This target is an acyl-CoA thioester hydrolase, and the chain shown may be one domain of it. Enzymes of this family split acyl-CoA into a free fatty acid and coenzyme A.

Target sequence: MGETSDPRGDLTVRTIAMPADTNANGDIFGGWVMSQMDQAGGIAGVDQAQGRVVTVAVDAMTFIRPVRVGDVLCVYTRVESVGRTSMKIQVEAWARRFRTKLREKVTEATFTFVAIDDDGRPRRLPKPEPESSSPEP

The binder is a nanobody, a single antibody domain that reaches its target mainly through three loops, CDR1, CDR2 and CDR3. Residues are numbered sequentially along each chain as shown, not by an antibody scheme.

Starting binder sequence: QVQLVETGGGLVQPGGSLKLSCAASGSISSIYLMGWYRQAPGKQRELVATMNSFGISYSEDSVKGRFTISRDNAKNTVYLQMNSLKPEDTAVYYCNAQPNIDTDEDYWGQGTQVTVSS

Predicted starting complex, target first:
């Protein structure tokens, strides 16, 4: 049996680690994993911002286990906090192992995105529409 | 629903060869992952070789260099070419298919007996 804990967040990217993603030693690039996590965070960020976002920081990136060719990388995102123009998104990367079919967490980090306008300037994030029937003033 | 039909098992002398075939049928157009497992009497079922629809394959060390997995994706068929067979390769060989990358659902064949004996 593999990892018994469940991923936190929404499955946002699912992709296969391919031979082209390996370094000279045949190991999957940590940079490739980071790029998949950034794409997933960006997708969640665009949904939250209802528009363009850019990555401005990555915190507490932890490479827990390697990813191998043939593994299915499953990247989960959860919006942790929302500021005026920025948001922090928790990102977890899990691998379904090619050989065993077991699922294991391989990497996690917190990504900070900033919403931007067409000129690349920071833009205010939209407020969630309340469920109540009456809008406030 | 997917059905798997294995063929090609039998009795063979040590050093001989067999080619196993497994055809998948049902209301599907393609299958993501197909592979071969084996189970000897009194032992746990073990992976022998597997191949996804992108051509990525894996074979266990005990069979590497002797067994070759291949696929015909148009026929939803996976093959196992077994060369230089040894008595320890004696087992029931099972085909496994996971049609969809998005789920863990998989299907098993009935198995085909391979016996390597003088």
């Amino acid at each position: 049996m593999g990892e018994t804990s469940d991923p936190r967040g929404d499955l946002t990217v699912r992709t296969i680690a391919m031979p082209a993603d390996t370094n000279a030693n045949g190991d999957i690039f940590g940079g490739w994993v980071m790029s998949q996590m950034d794409q997933a965070g960006g997708i969640a960020g665009v949904d939250q911002a209802q528009g363009r976002v850019v990555t401005v920081a990555v915190d507490a990136m932890t490479f827990i286990r390697p990813v191998r060719v043939g593994d299915v990388l499953c990247v989960y995102t959860r919006v942790e906090s929302v500021g005026r123009t920025s948001m922090k998104i928790q990102v977890e990367a899990w691998a379904r192992r090619f050989r065993t079919k077991l699922r294991e967490k391989v990497t996690e980090a917190t990504f900070t995105f900033v919403a931007i306008d067409d000129d690349g300037r920071p833009r205010r994030l939209p407020k969630p529409e309340p469920e109540s029937s009456s809008p406030e003033p | 629903q997917v059905q798997l039909v294995e063929t090609g098992g039998g009795l063979v002398q040590p050093g001989g060869s067999l080619k196993l075939s497994c055809a998948a049928s049902g209301s599907i157009s393609s299958i993501y992952l197909m592979g071969w497992y084996r189970q000897a009497p009194g032992k746990q079922r073990e992976l022998v070789a597997t191949m996804n629809s992108f051509g990525i394959s894996y074979s266990e060390d005990s069979v590497k260099g002797r067994f070759t997995i291949s696929r015909d994706n148009a026929k939803n068929t996976v093959y196992l070419q077994m060369n230089s067979l040894k008595p320890e390769d004696t087992a029931v060989y099972y085909c496994n298919a996971q049609p969809n990358i998005d789920t863990d659902e998989d299907y098993w064949g009935q198995g085909t007996q391979v016996t390597v004996s003088s």

The site on the target combines strands (R14, T15, I16, A17, G70, D71, V72, R96, K101, R103) with loops (M18, P19, V69, F98, R99). It therefore offers both greasy surface and a good deal of positive charge.

All structures and binding effects described here come from computer predictions; none has been measured in a laboratory. Each variant is compared with the working design, the best one so far.

## Trial 1: S57->T/I101->F

Q: The working design is the starting binder, and the model cannot place it on the target with confidence, so the contacts of S57 (CDR2) and I101 (CDR3) are unknown. Classify the S57->T/I101->F variant as affinity-enhancing, affinity-reducing, or neutral toward the target.

A: Affinity-reducing, by prediction. The variant has no reliable placement either, so contacts cannot explain the result, and the two substitutions cannot be told apart. The starting binder stays the working design.

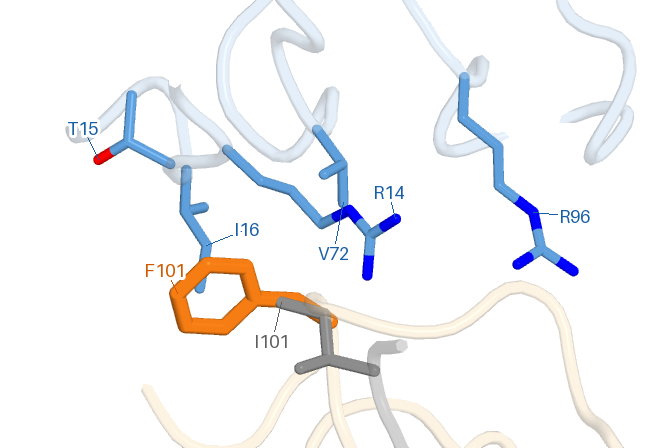
Close-up of I101->F, with the old side chain in gray, the new one in orange and the target's R14, T15, I16, V72 and R96 in blue. Here and below, any dashes link polar atoms that lie close in one sampled model; the description keeps to bonds found in a majority of the models.

## Trial 2: S53->F

Q: S53 sits in CDR2, again with no dependable contacts to report. Assume S53->F were introduced. Is binding to the target predicted to drop?

A: Yes, it is predicted to drop. F53 has no trustworthy contacts, so the reason stays open. The working design is unchanged.

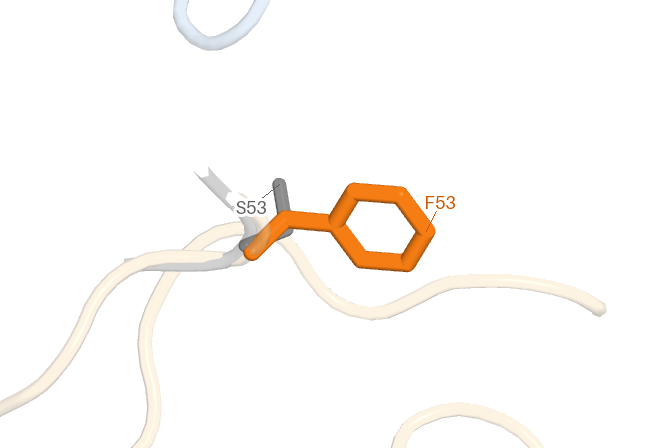
Close-up of S53->F, with the old binder laid onto the new pose and no target residue close enough to be drawn.

## Trial 3: F54->I

Q: F54, next door in CDR2, is an aromatic residue whose contacts are still unresolved. Would one anticipate the F54->I variant to bind the target less well than the working design?

A: Yes, the variant is predicted to bind less well. I54 is greasy but lacks the aromatic ring, which may matter, though no confident contacts back this up. The substitution is dropped.

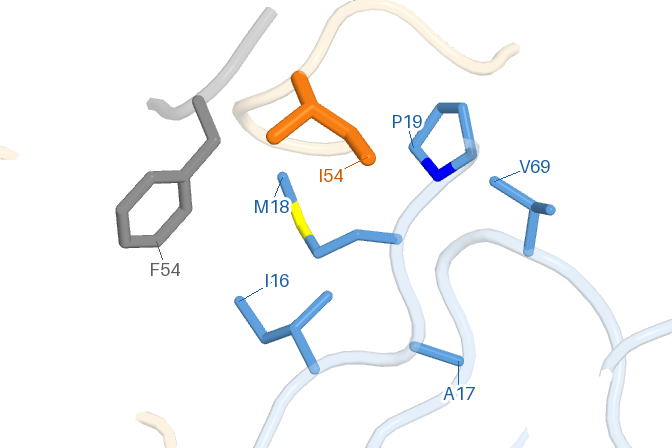
Close-up of F54->I beside the target's I16, A17, M18, P19 and V69.

## Trial 4: Y58->K

Q: Y58 lies towards the end of CDR2, its contacts also unresolved. Does Y58->K reduce the binder's affinity for the target?

A: Yes, predicted affinity decreases. The model gives no firm placement for K58. One possible reason is that lysine brings positive charge to a site already rich in arginine and lysine. The starting binder remains the working design.

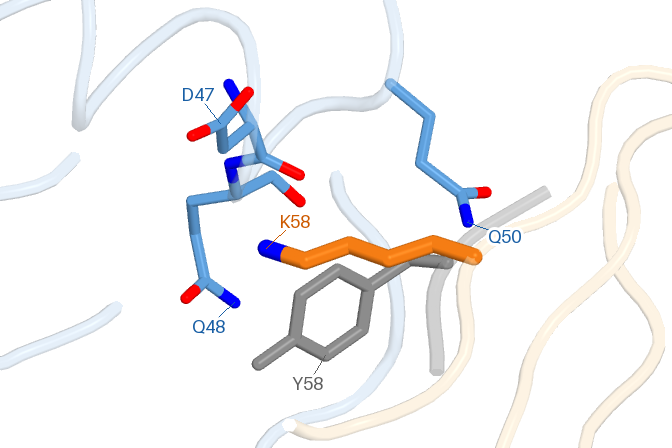
Close-up of Y58->K, with the old binder laid onto the new pose, near the target's D47, Q48 and Q50.

## Trial 5: N52->F

Q: N52 is a small polar residue in CDR2, with no contacts that can be relied on. Is binding impaired by N52->F?

A: Not at all; it is predicted to be enhanced. The complex now has a confident placement, in which F52 rests against the target's G70 and F98. A greasy side chain probably suits this spot better than a polar one. This variant becomes the working design.

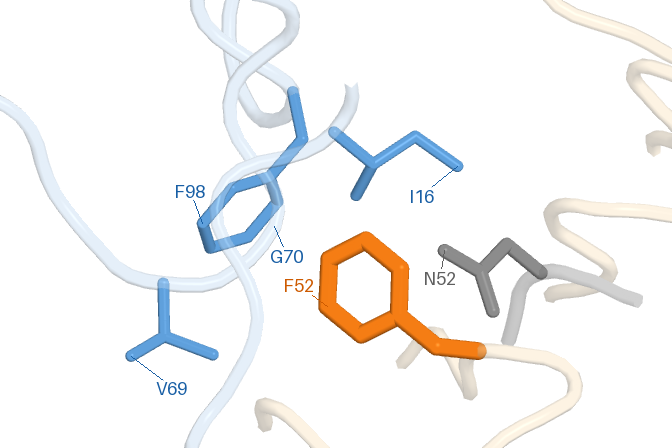
Close-up of N52->F beside the target's I16, V69, G70 and F98.

## Trial 6: L33->I

Q: L33, in CDR1, makes only slight contact with the target's F98. Classify the L33->I variant as affinity-enhancing, affinity-reducing, or neutral toward the target.

A: Affinity-reducing, by prediction. The confident placement is lost, so no new contacts can be read. The two side chains are similarly greasy and differ mainly in shape, which may be what counts. L33 stays.

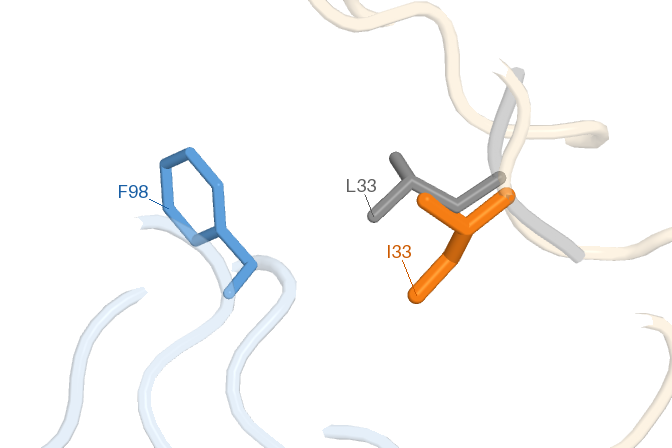
Close-up of L33->I beside the target's F98.

## Trial 7: F54->L

Q: In the working design, F54 now visibly nestles among the target's I16, M18, P19 and V69. Assume F54->L were introduced. Is binding to the target predicted to drop?

A: Yes, it is predicted to drop by a wide margin. L54 has no confident contacts. Leucine is greasy but not aromatic, so losing the ring is a likely cause. The working design keeps F54.

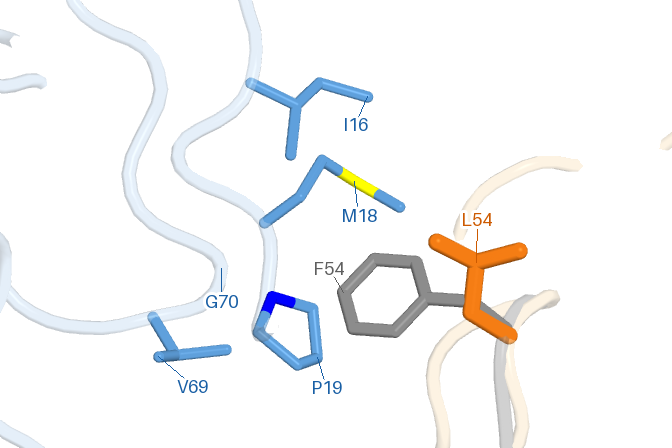
Close-up of F54->L, with the variant laid onto the earlier design's pose, near the target's I16, M18, P19, V69 and G70.

## Trial 8: F54->W

Q: The same F54, with the same four target neighbors, is now exchanged for a larger aromatic residue. Would one anticipate the F54->W variant to bind the target less well than the working design?

A: Yes, the variant is predicted to bind far less well. W54 has no confident contacts. Tryptophan keeps the aromatic character, so its extra bulk is the likelier problem. F54 stays once more.

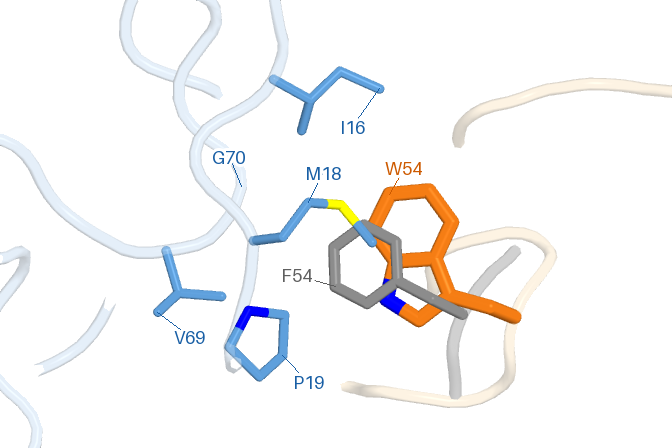
Close-up of F54->W beside the target's I16, M18, P19, V69 and G70.

## Trial 9: Y58->K/I101->W

Q: Y58 lies against the target's F98 and R99 and hydrogen-bonds to R99. I101 touches R14, T15, I16 and V72, and its backbone hydrogen-bonds to R14. Does Y58->K/I101->W reduce the binder's affinity for the target?

A: Yes, predicted affinity falls sharply. Neither new residue has a confident contact. K58 would place positive charge near R99, a plausible handicap, but the share due to W101 is unknown. The working design stands.

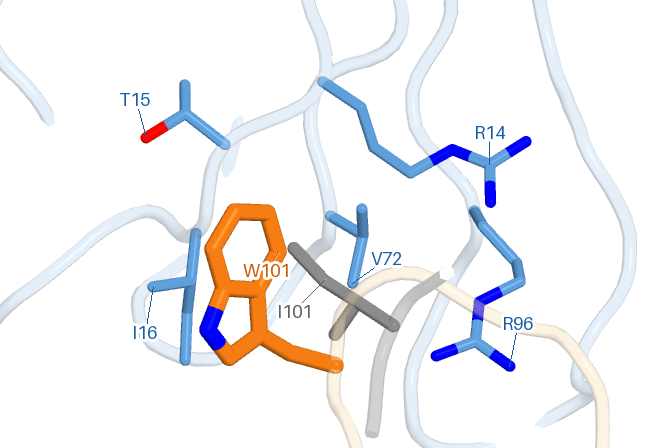
Close-up of I101->W beside the target's R14, T15, I16, V72 and R96.

## Trial 10: Y32->F/F52->N

Q: Y32, in CDR1, touches the target's I16 and V72 and hydrogen-bonds to the backbone of G70. F52 covers G70 and F98. Is binding impaired by Y32->F/F52->N?

A: Yes, it is predicted to be badly impaired, and the confident placement disappears. F32 lacks the hydroxyl of tyrosine, while N52 restores the polar residue that F52 had improved on. Either could contribute, and the pair does not separate them. Nothing is carried forward.

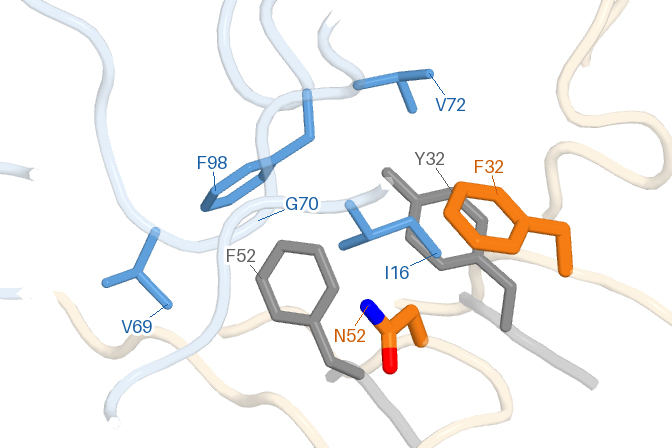
Close-up of Y32->F/F52->N beside the target's I16, V69, G70, V72 and F98.

## Trial 11: F52->M

Q: F52 still covers the target's G70 and F98. Classify the F52->M variant as affinity-enhancing, affinity-reducing, or neutral toward the target.

A: Strongly affinity-reducing, by prediction. M52 has no confident contacts. Methionine is greasy too, so greasiness alone seems not to be enough here; its long, flexible chain may be a drawback. F52 remains.

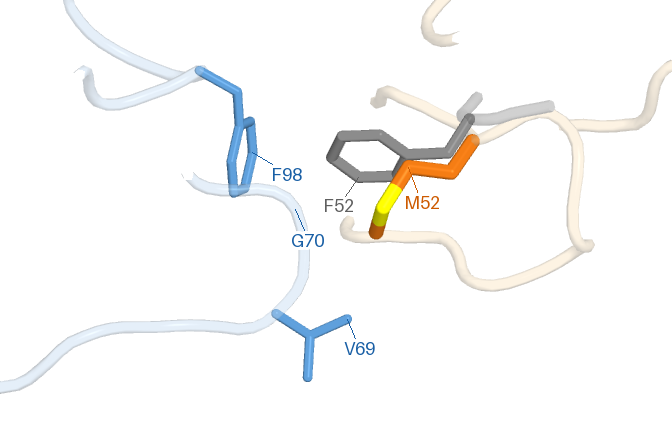
Close-up of F52->M beside the target's V69, G70 and F98.

## Trial 12: F52->V

Q: The same F52, against G70 and F98, is now swapped for a compact, branched residue. Assume F52->V were introduced. Is binding to the target predicted to drop?

A: No, it is predicted to rise, and by a lot. V52 still meets G70 and F98, while L33 and I56 now press on F98 and I56 also reaches V69. Y58 loses its hydrogen bond to R99 and E60 its salt bridge there. The smaller side chain may let its greasy neighbors settle closer. This variant becomes the working design.

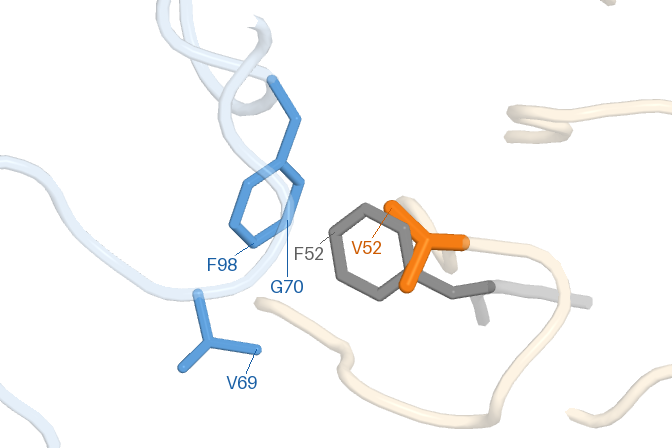
Close-up of F52->V beside the target's V69, G70 and F98.

## Trial 13: Q98->D/D106->T

Q: Both residues sit in CDR3. Q98 hydrogen-bonds to the target's R96, and D106 forms a salt bridge with K101. Would one anticipate the Q98->D/D106->T variant to bind the target less well than the working design?

A: No; the variant is predicted to bind better. D98 forms salt bridges with both R96 and K101, and T106 keeps a hydrogen bond to K101. A negative charge at 98 plausibly suits these two positive residues, though the gain belongs to the pair. The variant is carried forward as the working design.

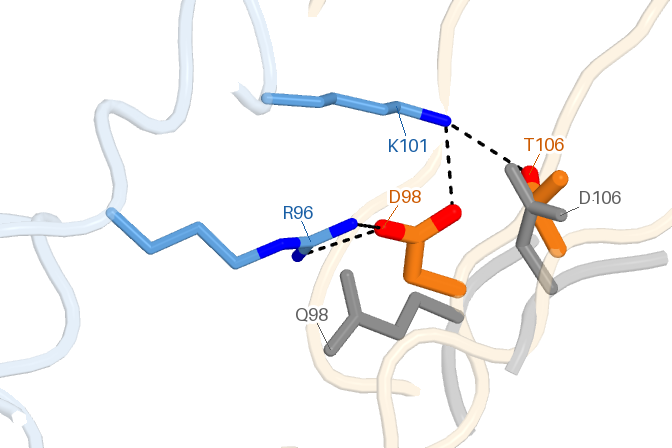
Close-up of Q98->D/D106->T beside the target's R96 and K101.

## Trial 14: V52->F/I101->H

Q: V52 rests on the target's G70 and F98. I101 touches R14, T15, I16 and V72, with a backbone hydrogen bond to R14. Does V52->F/I101->H reduce the binder's affinity for the target?

A: Yes, predicted affinity drops steeply. F52 still meets G70 and F98, and H101 keeps the backbone bond but touches only I16. L33 loses F98, Y32 loses V72 and F54 loses P19. New hydrogen bonds to R14 and R99 do not make up for this. Bulk at 52 is a reasonable suspect, but the pair leaves it unproven. The working design holds.

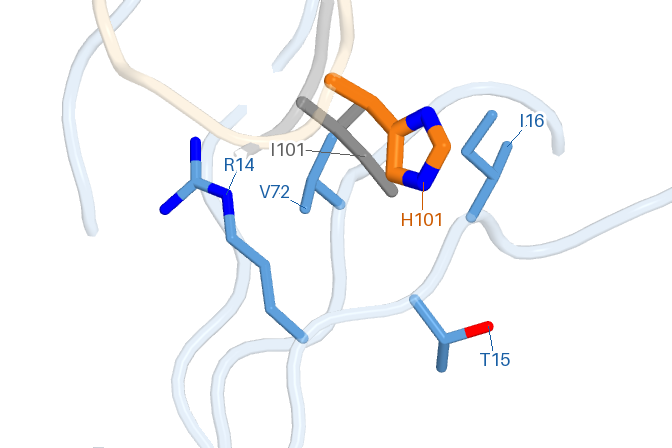
Close-up of I101->H, from the paired variant, beside the target's R14, T15, I16 and V72.

## Trial 15: I101->H

Q: Here I101, with the contacts just described, is changed alone. Is binding impaired by I101->H?

A: No, it is predicted to be preserved, at about the same level. H101 touches only I16 but keeps the backbone hydrogen bond to R14, which may be why the side chain matters little. With no gain, I101 stays in the working design.

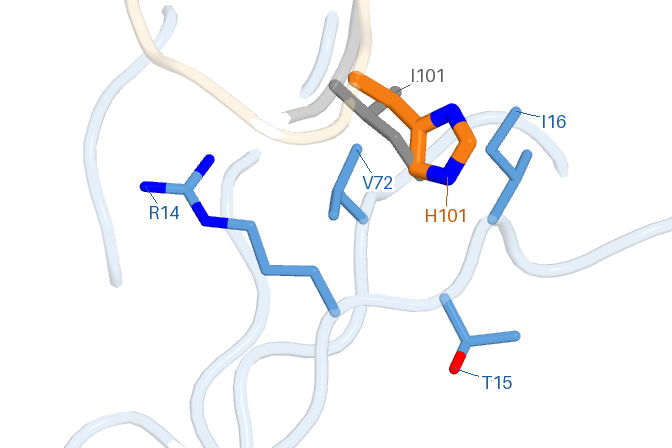
Close-up of I101->H, made alone, beside the target's R14, T15, I16 and V72.

## Trial 16: V52->F

Q: Now V52, resting on the target's G70 and F98, is changed alone. Classify the V52->F variant as affinity-enhancing, affinity-reducing, or neutral toward the target.

A: Strongly affinity-reducing, by prediction. F52 touches I16 as well as G70 and F98, and Y58 regains its hydrogen bond to R99. However, F54 loses P19 and V69, and I56 trades V69 for P19. The larger ring probably crowds its neighbors. V52 stays.

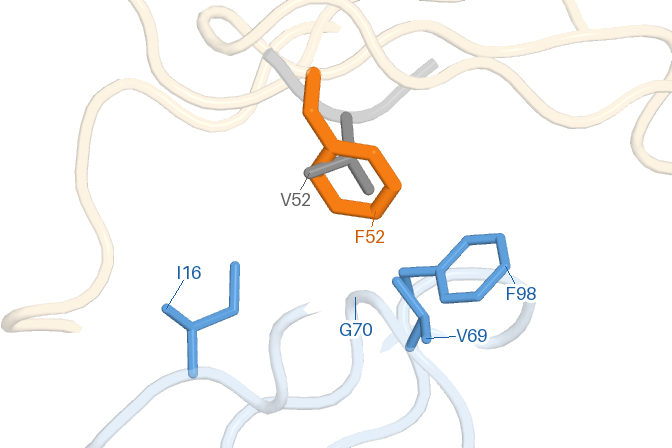
Close-up of V52->F beside the target's I16, V69, G70 and F98.

## Trial 17: L33->Q

Q: L33 lies against the target's F98. Assume L33->Q were introduced. Is binding to the target predicted to drop?

A: Yes, it is predicted to drop by a large margin. Q33 still touches F98 and even hydrogen-bonds to its backbone, and Y58 bonds to R99. Yet V52 loses G70, I56 loses F98 and D104 loses its packing on R96. A polar side chain probably suits this greasy patch poorly. The working design is unchanged.

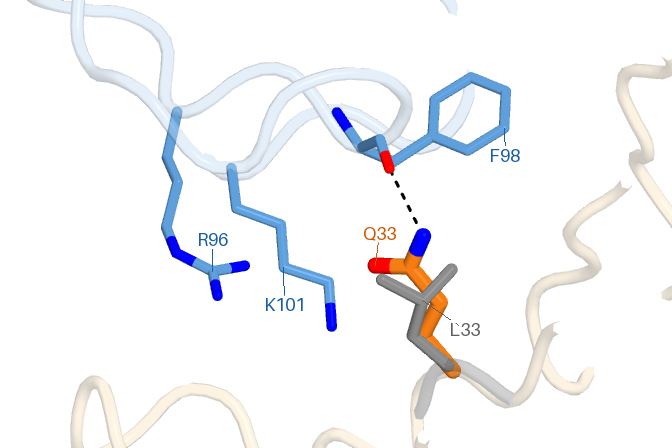
Close-up of L33->Q beside the target's R96, F98 and K101.

## The overall best

The best design is the one reached with Q98->D/D106->T. It differs from the starting binder by N52->V, Q98->D and D106->T, and is predicted to bind far better.

Final binder sequence: QVQLVETGGGLVQPGGSLKLSCAASGSISSIYLMGWYRQAPGKQRELVATMVSFGISYSEDSVKGRFTISRDNAKNTVYLQMNSLKPEDTAVYYCNADPNIDTDETYWGQGTQVTVSS

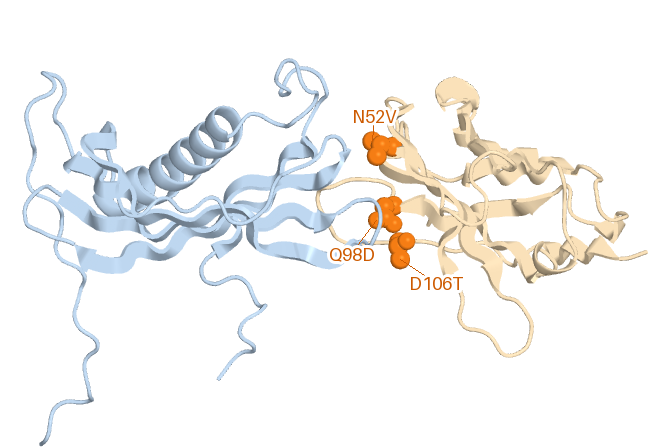
The whole final complex, with the target in pale blue, the binder in pale orange and the side chains that differ from the start as orange spheres.

## What this target wants from a binder

The predictions favor a greasy CDR2 surface over the target's I16, M18, P19, V69, G70 and F98. Position 52 does best with compact valine; phenylalanine is a distant second, still ahead of asparagine and methionine. Position 54 wants phenylalanine itself, since isoleucine, leucine and tryptophan all fare worse. In CDR1, position 33 favors leucine over isoleucine or glutamine.

Y58 lies against F98 and R99, and lysine there is best avoided: it fares worse alone and in a pair. Y32 also looks useful, though its only test came alongside another change.

CDR3 faces the positive residues. D98 meets R96 and K101, and D104 reaches R14, R96 and R103. Acidic side chains make sense here, but D98 was tested only together with T106, and D104 was never varied. Position 101 tolerates isoleucine or histidine, perhaps because its backbone holds R14; phenylalanine and tryptophan appeared there only in losing pairs.

What to avoid, then, is extra bulk at 52 or 54, a polar side chain at 33 and added positive charge at 58.